# Designing an antibody Fv against an ArsR family regulator

The target is an ArsR family transcriptional regulator from Alphaproteobacteria.

Target sequence: MIVDDDLQQPGLATTFASLGDPRRLALIARLQQEDSLSVSSLCEGMNVSRQAVSKHLKTLTEAQLVSAVKSGRETRYSLELPRVNEANEFLVQIGTKWDRALERLKTHVE

Starting Fv, numbered sequentially along its heavy (H:) and light (L:) chains: VH: QVQLVQSGAEVKKPGASVKVSCKASGYALVFPTMHWVRQAPGQGLEWMGYILMGFEFTKYNEKFKGKATMTSDTSASTAYMELSSLRSDDTAVYYCARHDNFFSRGFDYWGQGTTVTVSS VL: DIVMTQSPSTLSASVGDRVTITCKASQSVRYYLAWYQQKPGKAPKLLISDTNPRASGVPSRFSGSGSGTEFTLTISSLQPDDFATYFCQQSSRGPSTFGQGTKLEIK

Predicted structure:
Amino acid sequence: MIVDDDLQQPGLATTFASLGDPRRLALIARLQQEDSLSVSSLCEGMNVSRQAVSKHLKTLTEAQLVSAVKSGRETRYSLELPRVNEANEFLVQIGTKWDRALERLKTHVE
Amino acid sequence: QVQLVQSGAEVKKPGASVKVSCKASGYALVFPTMHWVRQAPGQGLEWMGYILMGFEFTKYNEKFKGKATMTSDTSASTAYMELSSLRSDDTAVYYCARHDNFFSRGFDYWGQGTTVTVSS
Amino acid sequence: DIVMTQSPSTLSASVGDRVTITCKASQSVRYYLAWYQQKPGKAPKLLISDTNPRASGVPSRFSGSGSGTEFTLTISSLQPDDFATYFCQQSSRGPSTFGQGTKLEIK
Repeated sequence: MIVDDDLQQPGLATTFASLGDPRRLALIARLQQEDSLSVSSLCEGMNVSRQAVSKHLKTLTEAQLVSAVKSGRETRYSLELPRVNEANEFLVQIGTKWDRALERLKTHVE
Repeated sequence: QVQLVQSGAEVKKPGASVKVSCKASGYALVFPTMHWVRQAPGQGLEWMGYILMGFEFTKYNEKFKGKATMTSDTSASTAYMELSSLRSDDTAVYYCARHDNFFSRGFDYWGQGTTVTVSS
Repeated sequence: DIVMTQSPSTLSASVGDRVTITCKASQSVRYYLAWYQQKPGKAPKLLISDTNPRASGVPSRFSGSGSGTEFTLTISSLQPDDFATYFCQQSSRGPSTFGQGTKLEIK
């Protein structure tokens, strides 16, 4: 049984679905470079409306890839590396199993 | 192994422009972010900004807005930086640099540097 | 902008010495602090990212520590190859900024 915190978190499928958009990938890449960015900062250089950026940030926040903190009148966003790492670890485990399968095949063909 | 190879040294007169290239080779990176850093003679390092290759996004250090223009050609794995209206205090070595992985912000890979000399 | 201040600016030392270079940030950079080594005419080389992880191929005599606003690079036993200039870099917020450098000279 997974720890209780996982019962209140979106599943990995939701996490990967939230990453399936080029604009959200760009936001993630920018938040990887710098913490605590406002919507106004994230809108700079994006060819979408402020409303669209806010909707993308909401999607990422609901997937727990991004956190939001109010600072005065502004909401500022930061990347949540633990959640990103959970997705990464899933993909790494797939690769590890593939490497083992390839080693067994290599042994049989020699 | 990742390599960043930059274009050769340039000597320019004040008022001219220069375009420096940085070609990446080796392993594919998850996010093709390319940073630019300058170093004036005998001075420290200054971060100029980055380009997010393939996403048509650039972030500039405010100090270099209007001076530097960063572009890329993703099909050639090449980033460019153009410096306009050159002045003698633009004389520096210009480096491209980037990360090895997503989870760290250190610059693991650096180009060899491009010396730009601006003199009358 | 976050100002990064290194001390000392110049350090003279002998092979085998233990040296410490300090980097102070004008506001918290959390753990987003990297250290670089640079030799004349060469690009900087990453030593430490994110406060303490060593970059690939960096000898264990290099170590980093600190958090928030104060960070330290330690070289436990100087080798001839270690005489160079060292820079810290913050990548937490705003424009990324470097310290002014510490030149490590042979005694």

All structures and binding effects here are computed by a model rather than measured.

## Heavy-chain loops around target residues 22–35

Problem: H:Y50 packs against target Q33, and H:S104 grazes Q32 (target residues carry no prefix). What do H:Y50S and H:S104F do together?

Solution: Computed binding drops sharply, and the mutant cannot be placed reliably. Lost aromatic packing or added bulk could be responsible. The starting design remains the parent.

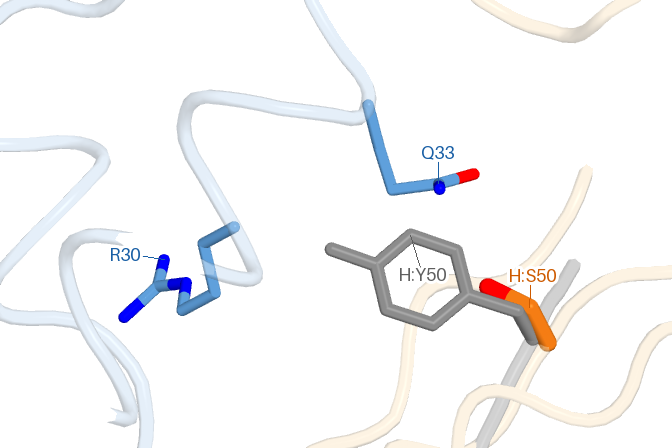
H:Y50S near Q33 and R30, with the old side chain gray, the new one orange and target residues blue. The close-ups each come from a single predicted structure, whose polar contacts are dashed; the discussion ignores those that don't recur across predictions.

Problem: H:R105 hydrogen-bonds to the Q32 backbone, lies against Q33 and E34, and forms a salt bridge with D35. How does H:R105L fare?

Solution: It underperforms in silico. Leucine contacts Q32 and L81, but that packing probably cannot replace arginine's polar bonds. H:F102 also loses packing against Q32 and L79.

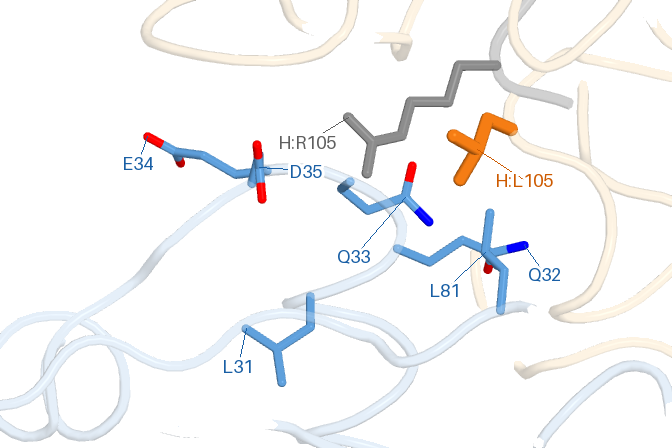
H:R105L beside Q32, D35 and L81.

Problem: H:L52 rests on the helical residues A26 and A29. What follows from H:L52K?

Solution: A large predicted loss, with no dependable model of the complex. Two alanines likely offer little to compensate for burying a charge.

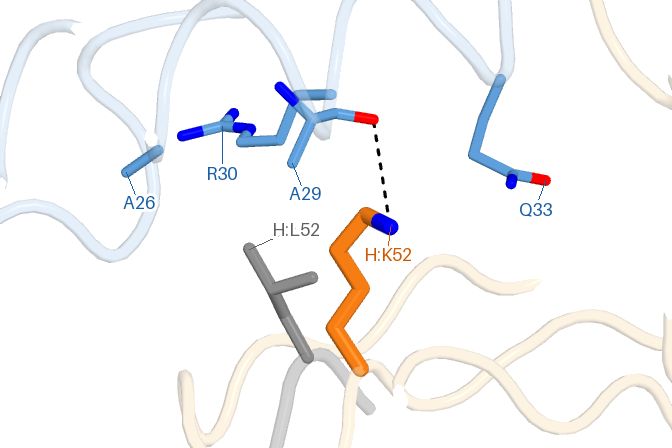
H:L52K near A26 and A29.

Problem: H:T33, in CDR-H1, only brushes Q33. What does H:T33E do?

Solution: Computed binding falls steeply. Glutamate also just brushes Q33, while H:R105 gains a hydrogen bond to E34 and L:G94 loses one. These shifts hardly explain so large a drop.

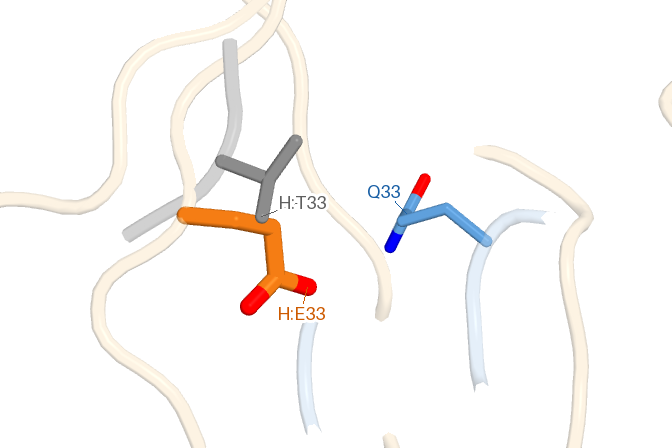
H:T33E beside Q33.

Problem: H:F57, in CDR-H2, contacts R30 and G45. How does H:F57W compare?

Solution: Predicted binding is about level, and the parent stays. Tryptophan reaches R23, A26, L27, M46 and V48, and nearby hydrogen bonds appear, but H:F55 leaves L25. A wider footprint need not bring a predicted gain.

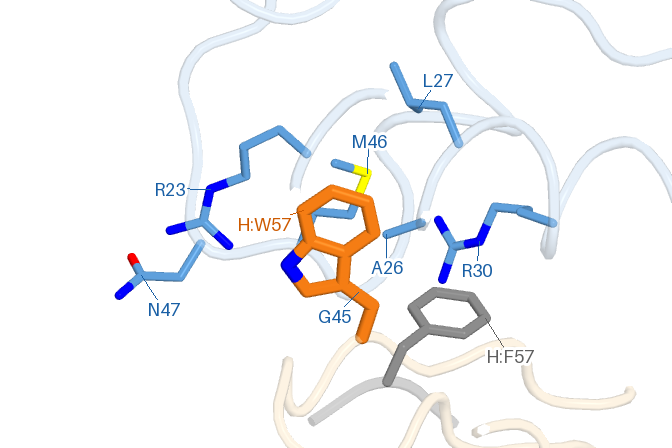
H:F57W among R23, A26, L27, R30, G45 and M46.

Problem: H:F102, in CDR-H3, nestles against I28, Q32, L79 and V84, its backbone hydrogen-bonding to Q32. What happens with H:F102L?

Solution: Computed binding goes down. Leucine keeps I28, Q32 and V84 but loses L79 and the hydrogen bond, suggesting that the ring fills this largely hydrophobic patch better.

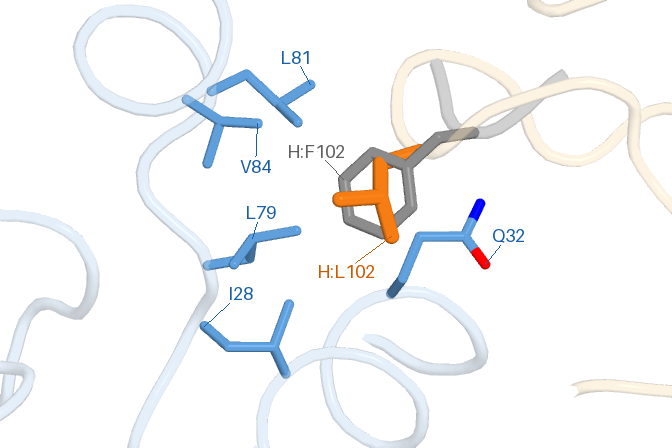
H:F102L among I28, Q32, L79 and V84.

Problem: H:F55 covers P22, L25 and A26, while H:H99 hydrogen-bonds to Q33. What comes of H:F55N with H:H99V?

Solution: The pair underperforms in silico. Asparagine merely skims A26, and valine has no stable target contact. Either the lost nonpolar cover or the missing bond could account for this.

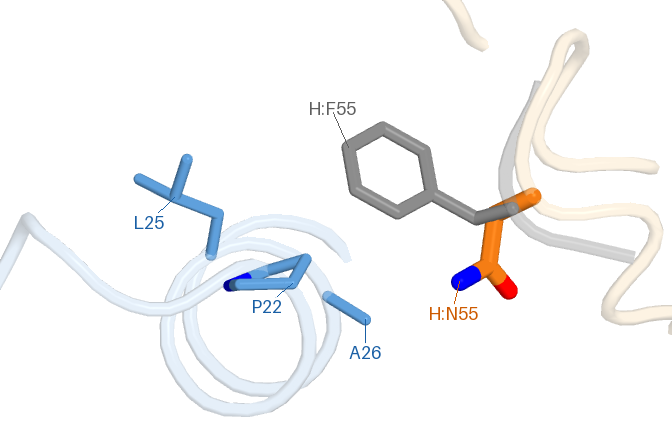
H:F55N beside P22, L25 and A26.

## The target loops at E34–D35 and E44–M46

Problem: L:R93, in CDR-L3, leans on D35. What is the effect of L:R93T?

Solution: Computed binding holds steady, and the change is not kept. Threonine also leans on D35, so this contact apparently needs no positive charge.

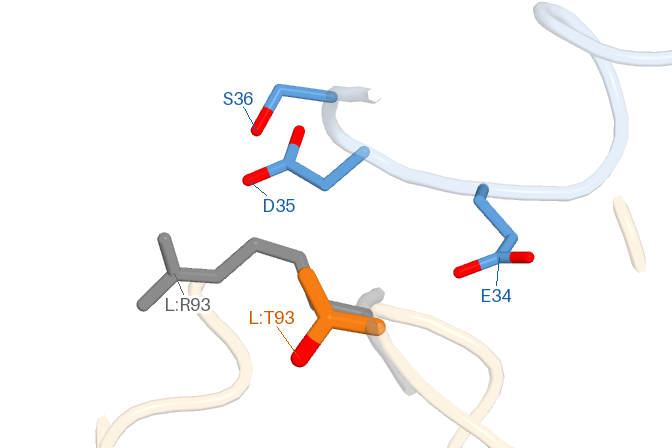
L:R93T near E34, D35 and S36.

Problem: H:F57 still sits against R30 and G45. How does H:F57L fare?

Solution: This mutant outperforms in silico and becomes the parent. Leucine packs against G45 and M46, the H:T58 backbone hydrogen-bonds to R30, and H:K65 forms a salt bridge with E44, although H:L52 leaves A26. The smaller side chain may let CDR-H2 settle against the target loop.

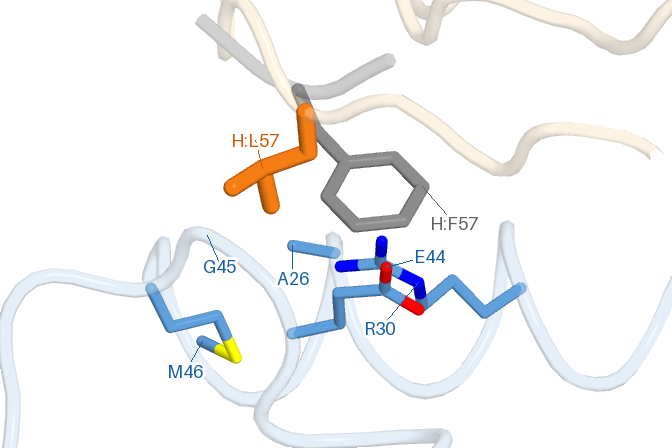
H:F57L near R30, E44, G45 and M46.

## Heavy-chain contacts with the target helices and D35

Problem: H:F55 covers P22, L25 and A26, and H:R105 engages Q32 through D35. What do H:F55Y and H:R105K do together?

Solution: They bring a predicted loss. Tyrosine keeps P22 and A26 but not L25, lysine only skims Q32 through D35, and L:R93 ends up near the like-charged R76. Losing arginine's bonds may contribute, but tyrosine's share is unresolved.

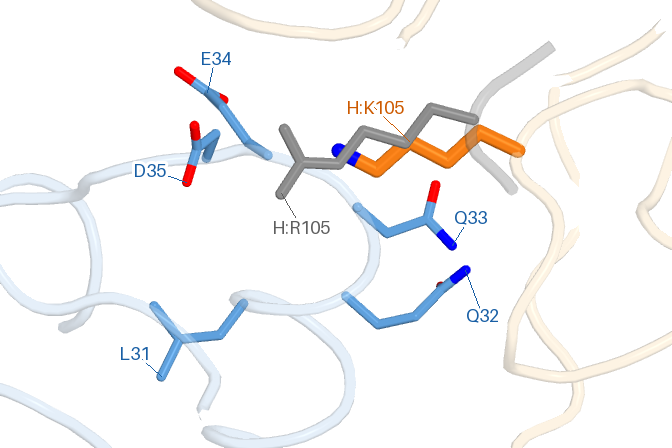
H:R105K alongside L31 through D35.

Problem: In the current parent, H:F31 of CDR-H1 touches L25. What does H:F31L do?

Solution: Little changes in silico, and the parent is retained. Leucine makes no lasting target contact, which suggests that this position is peripheral.

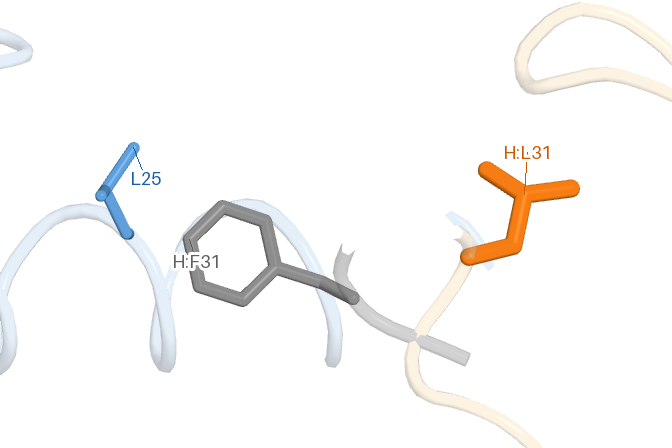
H:F31L near L25.

Problem: H:R105 bonds to Q32 and D35 and packs along Q33 and E34. What about H:R105K alone?

Solution: Computed binding declines. Lysine keeps the hydrogen bond to the Q32 backbone but loses the packing and salt bridge. Charge alone seems insufficient, perhaps because arginine's broad guanidinium group can engage several partners at once.

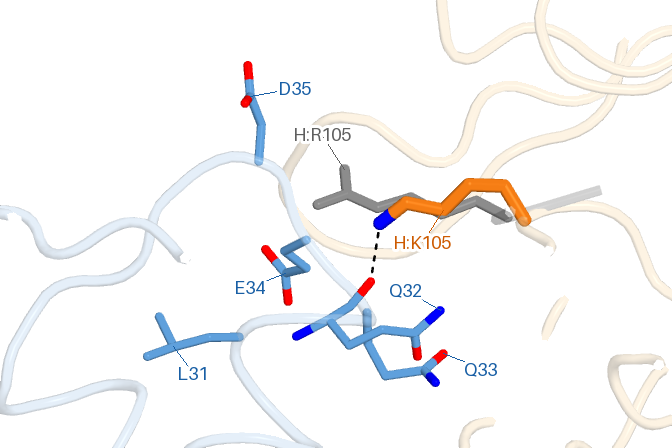
H:R105K beside Q32, Q33, E34 and D35.

Problem: H:F103 lies against L81, V84, N85 and N88, while H:R105 spans Q32 through D35. How does H:F103N fare with H:R105K?

Solution: The mutant underperforms in silico. Asparagine trades the ring's packing for a hydrogen bond to N85, and lysine retains Q32 through E34 but misses D35. Since H:R105K alone gives a predicted loss, asparagine's effect is uncertain.

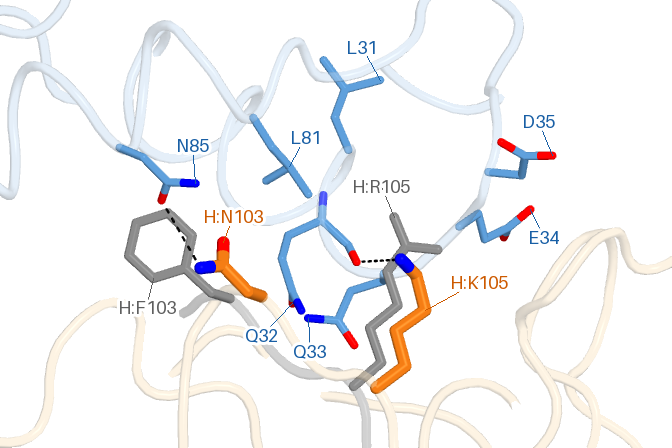
H:R105K and H:F103N near Q32, D35, L81 and N85.

Problem: H:T33 now packs against Q33, and H:L57 against G45 and M46. What follows from H:T33Q with H:L57M?

Solution: The result is a predicted loss. The new glutamine scarcely meets Q33, while methionine contacts A26, R30 and M46 but leaves G45. Longer side chains may fit poorly in place of H:T33, as H:T33E also suggests, though either change could be responsible.

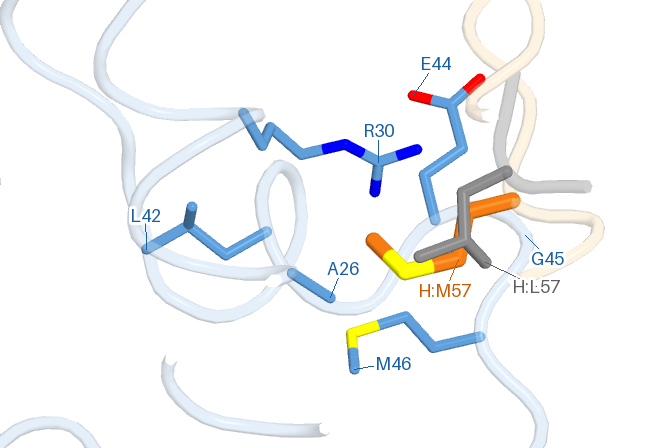
H:L57M among A26, R30, G45 and M46.

Problem: H:Y50 rests against Q33. What does H:Y50R do?

Solution: Computed binding plunges, and no reliable bound arrangement emerges. As with the serine-containing mutant, removing the aromatic ring may deprive Q33 of a supporting surface.

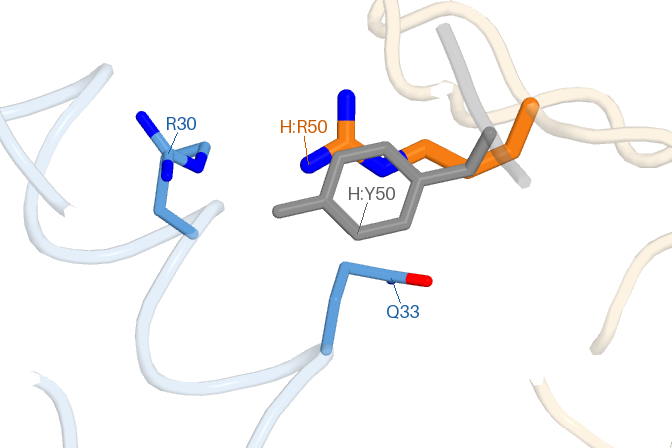
H:Y50R near R30 and Q33.

## CDR-L3 against Q33–D35

Problem: L:S92 shares a backbone-to-backbone hydrogen bond with D35. How does L:S92M compare?

Solution: It roughly ties in silico and is not adopted. Methionine keeps the bond and adds packing against D35, apparently of little value.

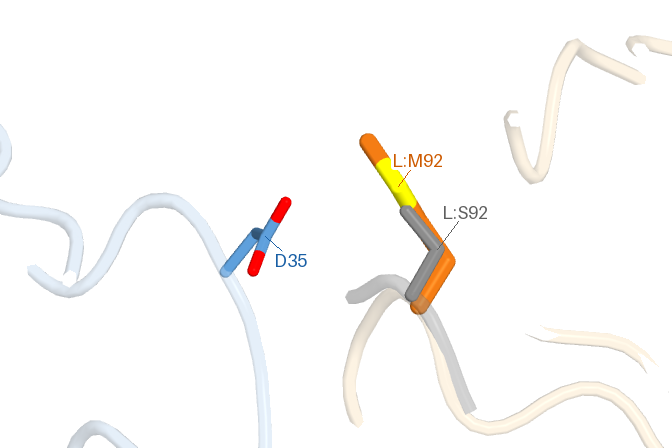
L:S92M beside D35.

Problem: With L:S92 bonded to the D35 backbone, what does L:S92K do?

Solution: Predicted binding is essentially unchanged, so serine stays. Lysine preserves the bond and touches D35 without forming a salt bridge. The main chain probably matters most here.

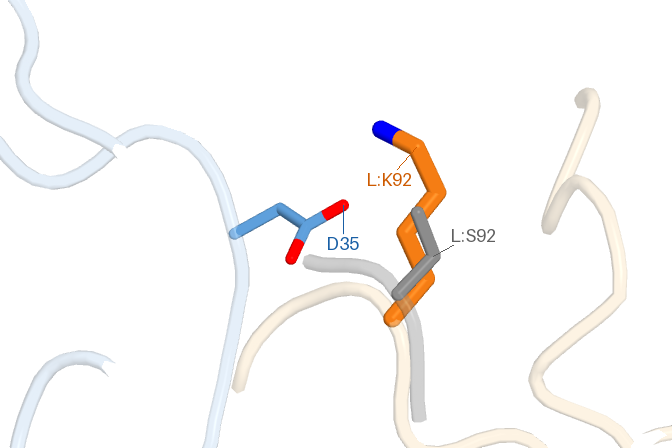
L:S92K beside D35.

Problem: L:G94 hydrogen-bonds to E34 through its backbone, and L:S96 has no consistent target contact. What comes of L:G94T with L:S96Y?

Solution: Computed binding goes up, and both changes are kept. Threonine retains the backbone bond and adds packing and another hydrogen bond to E34. Tyrosine hydrogen-bonds to the backbone and side chain of Q33. H:R105 gains a bond to the E34 backbone and L:S92 another to D35, while the salt bridges from H:K59 to E34 and H:K65 to E44 disappear. The richer hydrogen bonding plausibly outweighs those losses, though neither change can be credited alone.

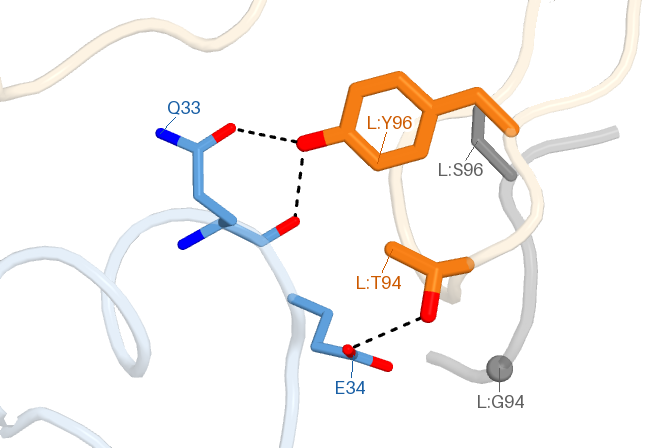
L:G94T and L:S96Y beside Q33 and E34.

## The whole interface

The best design carries H:F57L, L:G94T and L:S96Y. It outperforms the starting Fv in silico, and its interface is predicted with moderate confidence.

Final Fv: VH: QVQLVQSGAEVKKPGASVKVSCKASGYALVFPTMHWVRQAPGQGLEWMGYILMGFELTKYNEKFKGKATMTSDTSASTAYMELSSLRSDDTAVYYCARHDNFFSRGFDYWGQGTTVTVSS VL: DIVMTQSPSTLSASVGDRVTITCKASQSVRYYLAWYQQKPGKAPKLLISDTNPRASGVPSRFSGSGSGTEFTLTISSLQPDDFATYFCQQSSRTPYTFGQGTKLEIK

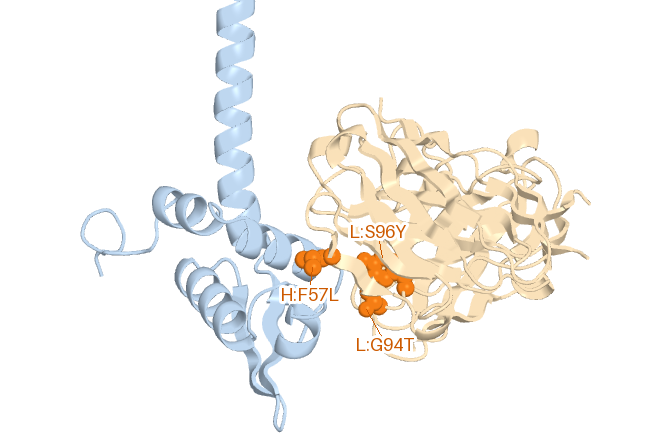
The final complex, with the target pale blue, the binder pale orange and the changed side chains as orange spheres.

The predictions favor a polar network around Q32–D35: arginine at H:105, hydrogen bonds from H:H35 and H:H99 to Q33, and the pair L:T94 and L:Y96. Beside Q33, they favor aromatic H:Y50 and small H:T33.

Around that center they favor nonpolar packing, with leucine at H:52 against A29, leucine at H:57 against G45 and M46, and phenylalanine at H:102. H:F55 and H:F103 also cover target helices, although their replacements appear only in paired changes.

H:31, L:92 and L:93 tolerate the substitutions tried. The predictions argue against lysine at H:52, glutamate at H:33, arginine at H:50, leucine at H:102, and leucine or even lysine in place of H:R105.